Mutating a minibinder against a Pseudomonas savastanoi phage integrase

Target, the phage integrase protein (possibly a single domain of it): MTFSIKSFIATNGNGERFSLLLDAREEGIPMYYPTIFVSHEMRENHTHQTQQSALHGIRRLCQWESERGLLVEEKLANGELLQPHEIADLAAHVRTSRMGKKGEAISAEKFNIYWLYIRRYIAWLTDRLLPNRDSIHMRKLVEDQAERLKKRELKRGASRARKKQRLLVNAN

Starting binder: MDREEFLEWLEVLLDIFRTYFGNPEKLEKFEAKVESLKEKQFSPKEQKRYLIKFWKEMEEGFEENQ

All structures and binding outcomes below were predicted by computation, and none was measured in an experiment.

The first variant carried T19I, in helix 1 of the binder, and was predicted to bind better than the starting design. Threonine had rested against target R43 and made a backbone hydrogen bond to target N12. Isoleucine kept both contacts, while elsewhere binder D15 lost its hydrogen bond to target H40 and binder Q66 moved off target I9. No new contact accounted for the gain, though a larger, nonpolar side chain may sit better against the aliphatic stem of an arginine. T19I was carried forward, and this variant became the reference.

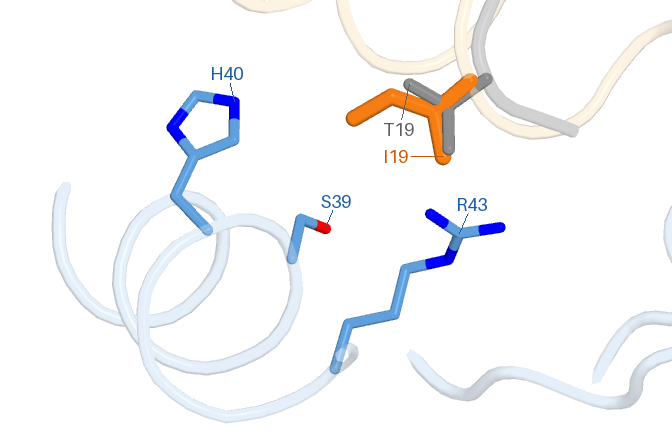
T19I beside target S39, H40 and R43, with the old side chain in gray, the new one in orange and the target's residues in blue. Dashes in these pictures mark polar contacts in a single prediction; the discussion ignores those that don't recur across predictions.

I'd call Y20L, at the next position in helix 1, a loser for predicted binding. The tyrosine had touched target A10, E16, F18 and R43, and its backbone had bonded to target T11 and N12. Leucine kept A10, F18 and T11 and reached target F8, but gave up E16, R43 and N12. Binder F62 also lost contact with target F18, and binder E59 came away from F8. A branched aliphatic group apparently could not cover this patch as the flat ring had. The reference kept Y20.

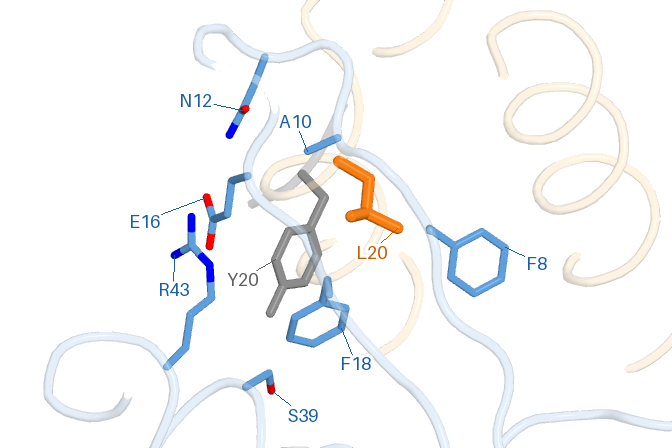
Y20L among target F8, A10, N12, E16, F18, S39 and R43.

With Y20R swapped in, the design ended up a weaker binder than the reference in the model. Arginine held on to target A10 and F18, preserved the backbone bonds to T11 and N12, and formed a salt bridge with target E16. It also placed a positive charge close to target R43. That repulsion, together with the missing aromatic ring, probably outweighed the new ion pair, and the mutation was dropped.

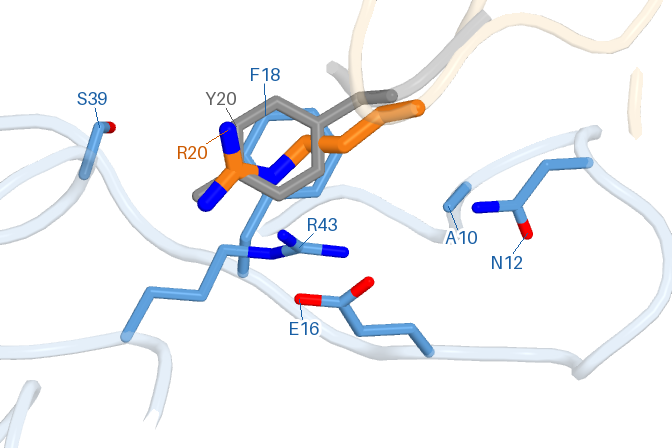
Y20R among target A10, N12, E16, F18, S39 and R43.

The I19S variant lost predicted affinity relative to the reference. Serine made a backbone hydrogen bond to target R43, but it no longer lay against that residue as isoleucine had, and the backbone bond to target N12 disappeared. With isoleucine ahead of both threonine and serine, the likeliest reading was that this position benefits from nonpolar bulk. I19 stayed.

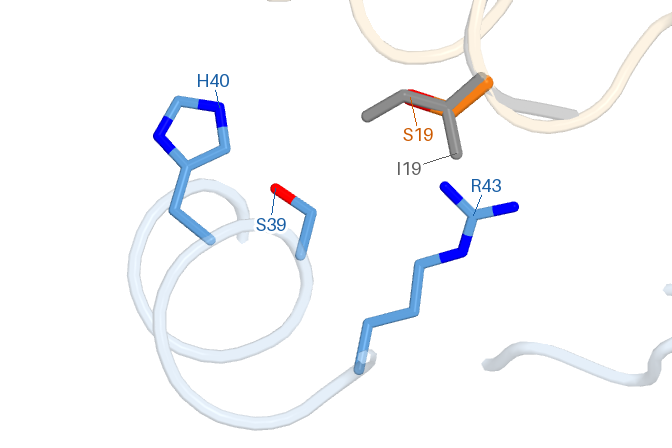
I19S beside target S39, H40 and R43.

For W55E, in binder helix 3, affinity was estimated to be far lower than that of the reference. The tryptophan had nestled among target F8, L20, I29 and P30 and hydrogen-bonded to the backbone of target G28. Glutamate touched only G28. Binder L51 picked up a contact with target I29, but binder F21 and E59 lost theirs with target T11 and F8. The mutation put a charge where a large ring had covered a hydrophobic surface, which plausibly explained the size of the drop. It was discarded.

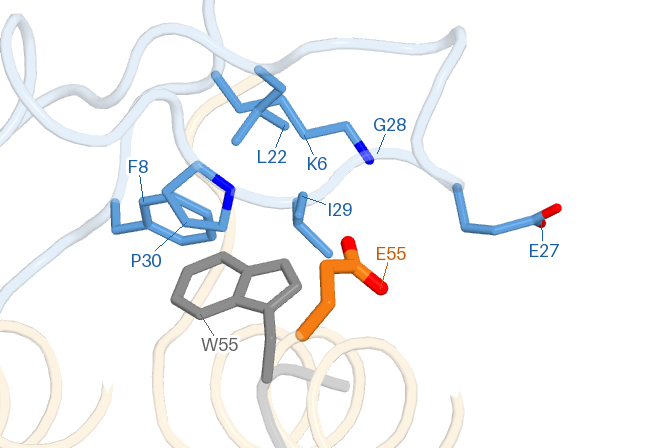
W55E among target K6, F8, L22, E27, G28, I29 and P30.

The computed affinity conferred by K56F, one residue further along helix 3, trailed that of the reference. Lysine had only grazed target E27, and phenylalanine did the same, so the direct contacts did not explain the result. A positive charge may be useful near the acidic target loop that holds E26 and E27, even without a firm contact. K56 was retained.

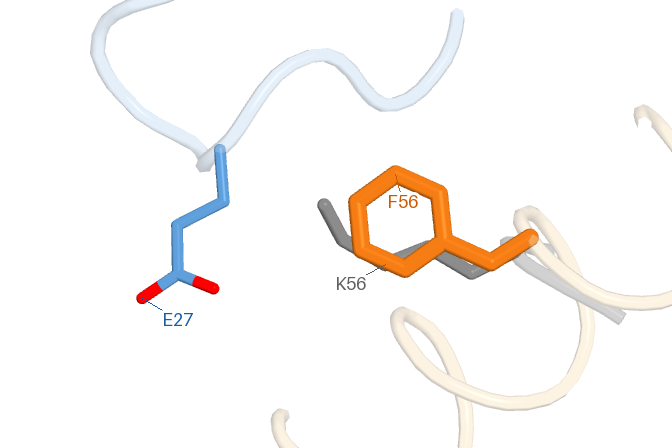
K56F beside target E27.

In terms of predicted binding, Y20K made the binder far inferior to the reference. Of the tyrosine's partners, lysine kept only target F18, and its backbone no longer bonded to target T11 or N12. The neighbors suffered too: binder I19 lost its bond to N12, and binder F21 and G22 each lost a contact with T11. New bonds from binder F21 to N12, and from binder E8 to target Y32 and R128, did not make up for this. The ring seemed to help seat the end of helix 1 against the target's T11–N12 loop, and Y20 again stayed.

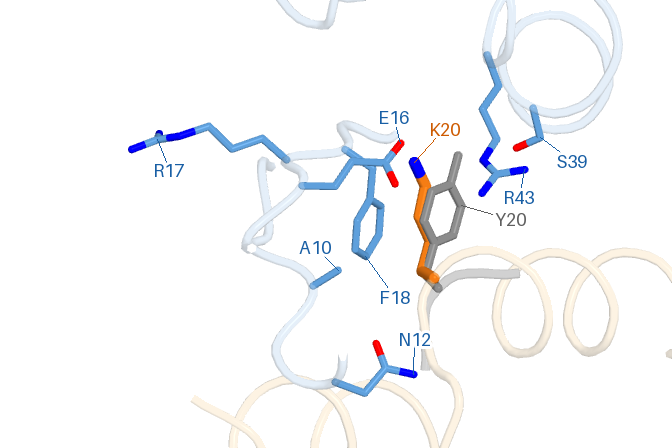
Y20K among target A10, N12, E16, R17, F18, S39 and R43.

I'd call G22D, in the binder loop after helix 1, neutral for predicted binding. Glycine had used its backbone to hydrogen-bond with target T11, including with that residue's main chain. Aspartate lost the main-chain pairing but kept a backbone bond to T11, and binder Q66 regained its contact with target I9. Since this position bound through its backbone, the added side chain presumably mattered little. The reference was left unchanged.

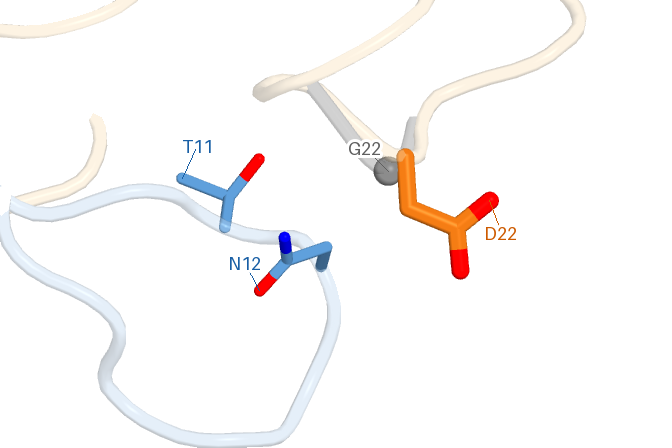
G22D beside target T11 and N12.

With W55L swapped in, the design came out as a much weaker binder than the reference in the prediction. Leucine touched target G28 and P30 but fell short of target F8, L20 and I29, and it could not donate the hydrogen bond to the G28 backbone. Binder M58 made a new contact with target L20, without rescuing the result. Taken with W55E, this suggested that hydrophobicity alone was not enough, and that the site needed the breadth of the indole and perhaps its NH. W55 was kept.

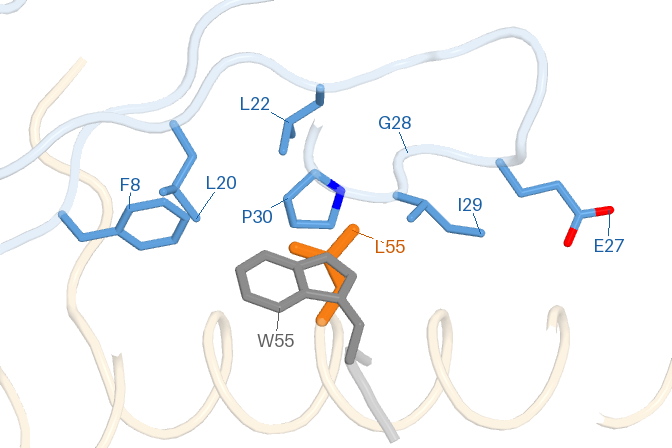
W55L among target F8, L20, L22, E27, G28, I29 and P30.

The K48A variant, mutated earlier in helix 3, lost a great deal of predicted affinity against the reference. Lysine had formed a salt bridge with target E26, whereas alanine made no lasting contact with the target, and the binder shifted its pose. Helix 1 traded partners: binder W9, V12 and I16 lost target M31, Y32 and T35 respectively, while binder E5, E8 and I16 gained target Y32, R128 and F18. The salt bridge may therefore have helped fix the orientation of the whole binder. The mutation was rejected.

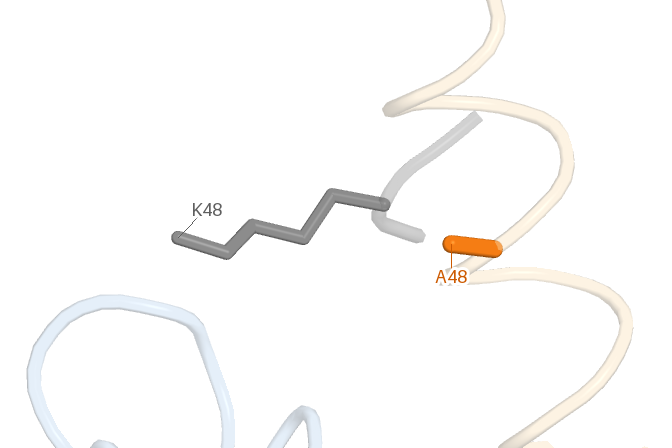
K48A, with the old binder laid onto the new pose and no target residue near enough to be drawn.

For W9L, in helix 1, affinity was estimated to be higher than that of the reference. Tryptophan had lain against target P30, M31 and Y32. Leucine kept Y32, left the other two and reached target T35. The binder's N-terminal end also engaged, with M1 and E5 settling against target Y32 and E5 hydrogen-bonding to target Y33. In exchange, binder V12, I16 and F21 lost contacts with target Y32, T35 and T11. The smaller side chain may have let the start of helix 1 draw closer to the target's tyrosine-bearing helix. W9L joined T19I in the new reference.

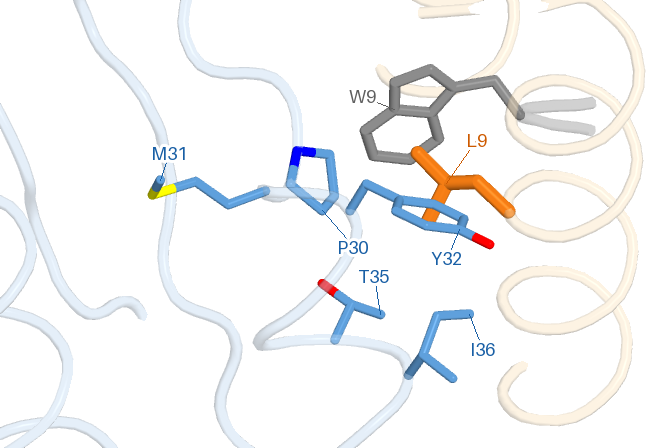
W9L among target P30, M31, Y32, T35 and I36.

The modelled affinity conferred by Q66I, at the binder's C terminus, fell below that of the new reference. Glutamine had only brushed target I9 and T11, and isoleucine made no stable contact at all. So small a change in contacts did not clearly explain the loss, although an exposed chain end may simply suit a polar residue better. Q66 remained.

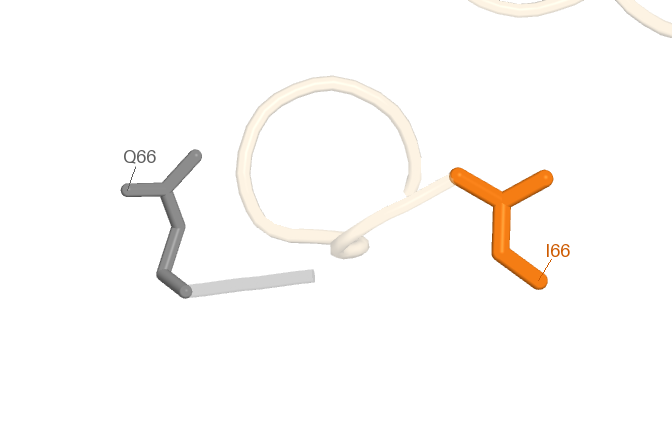
Q66I, with the old binder laid onto the new pose and no target residue near enough to be drawn.

In terms of predicted binding, Y20L, now tested alongside W9L, left the binder inferior to the reference. Here tyrosine had covered target A10, E16 and F18. Leucine kept A10, E16 and the backbone bonding to T11, but lost F18 and the backbone bond to target N12. As before, binder F62 came off target F18 and binder E59 came off target F8. The repeat in a second background supported the inference that the ring helps organize the packing around F18. The mutation was not kept.

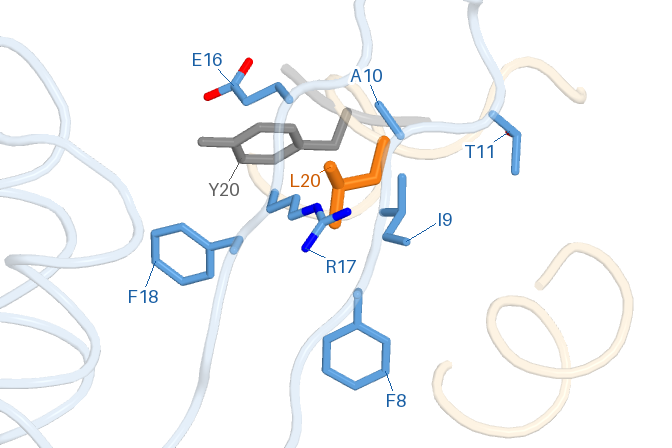
Y20L among target F8, I9, A10, T11, E16, R17 and F18.

I'd call I52V, in helix 3, neutral for computed binding. Valine lay against target E27 and I29 just as isoleucine had, and nothing changed elsewhere. The extra carbon of isoleucine evidently contributed little at this spot. The reference kept I52.

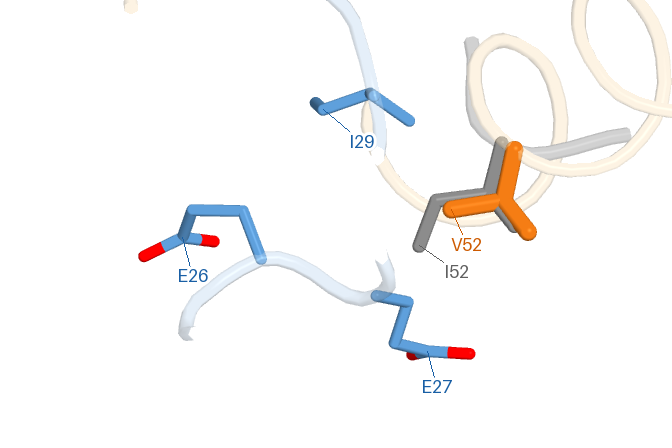
I52V beside target E26, E27 and I29.

With E59K swapped into helix 3, the design was predicted to be a far weaker binder than the reference. Glutamate had formed a salt bridge with target K6 and leaned on target F8, while lysine held no consistent contact with the target. Reversing the charge removed the ion pair and probably introduced repulsion from K6. New hydrogen bonds from binder Y20 to target T11 and from binder Q66 to target I9 did not compensate. E59 stayed.

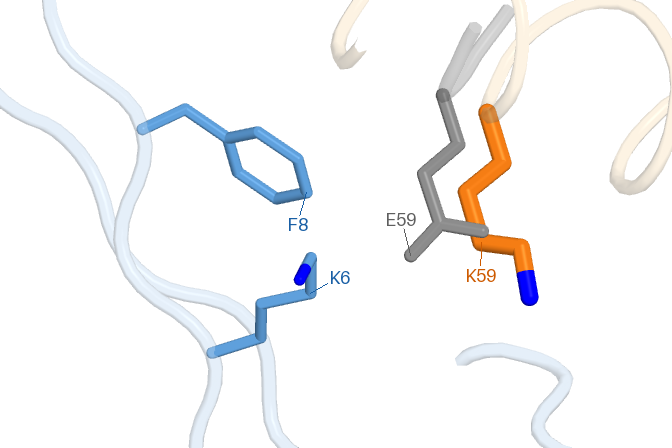
E59K beside target K6 and F8.

The E8G variant, mutated in helix 1, kept about the same predicted affinity as the reference. Glutamate had hydrogen-bonded to target Y32, rested against Y32 and I36, and formed a salt bridge with target R128. Glycine scarcely reached Y32, and binder M1 and E5 lost their contacts with target Y32 and Y33. However, binder V12 moved onto target Y32 and T35, and binder I16 onto target L20. This nonpolar packing may have offset the lost contacts, which would mean helix 1 has more than one workable fit. The mutation was not adopted.

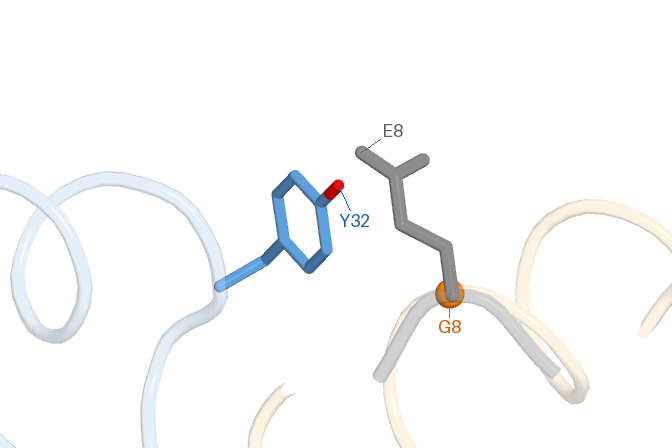
E8G beside target Y32, with the old binder laid onto the new pose.

The best design overall was the starting binder with W9L and T19I. It was predicted to bind far better than the start, and its interface was modelled with confidence.

Final binder: MDREEFLELLEVLLDIFRIYFGNPEKLEKFEAKVESLKEKQFSPKEQKRYLIKFWKEMEEGFEENQ

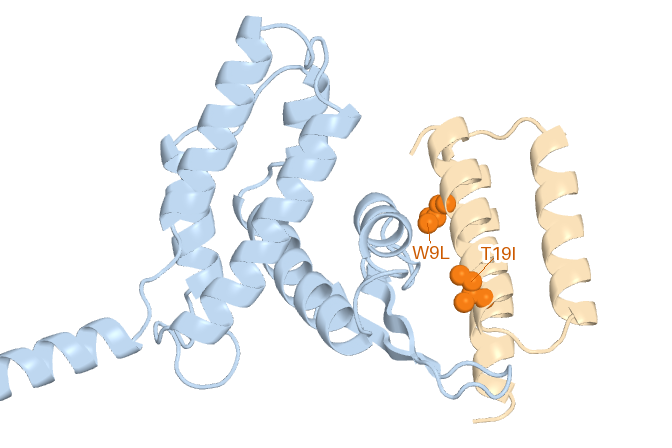
The whole final complex, with the target in pale blue, the binder in pale orange and the side chains that differ from the start as orange spheres.

The predictions favor a binder that covers this target's hydrophobic surface with two aromatic residues. Binder position 55 wants tryptophan, which in the final design spanned target F8, L20, L22, I29 and P30 and bonded to the G28 backbone. Binder position 20 wants tyrosine over target A10, E16 and F18, with its backbone paired to target T11 and N12. Complementary charges are favored around these rings: binder K48 opposite target E26, binder E59 opposite target K6 and, less clearly, binder K56 near target E27. Binder F62 on target F8 and F18 and binder E63 near K6 also contributed contacts, but were never mutated.

Along helix 1, the predictions favor medium-sized aliphatic residues, with leucine at binder position 9 against target Y32 and T35 and isoleucine at position 19 against target R43. Binder positions 8, 22 and 52 tolerated the one substitution each received. The changes to avoid are a smaller or charged residue at 55, an aliphatic or basic residue at 20, a small polar residue at 19, removal or reversal of the charges at 48, 56 and 59, and isoleucine in place of the terminal glutamine.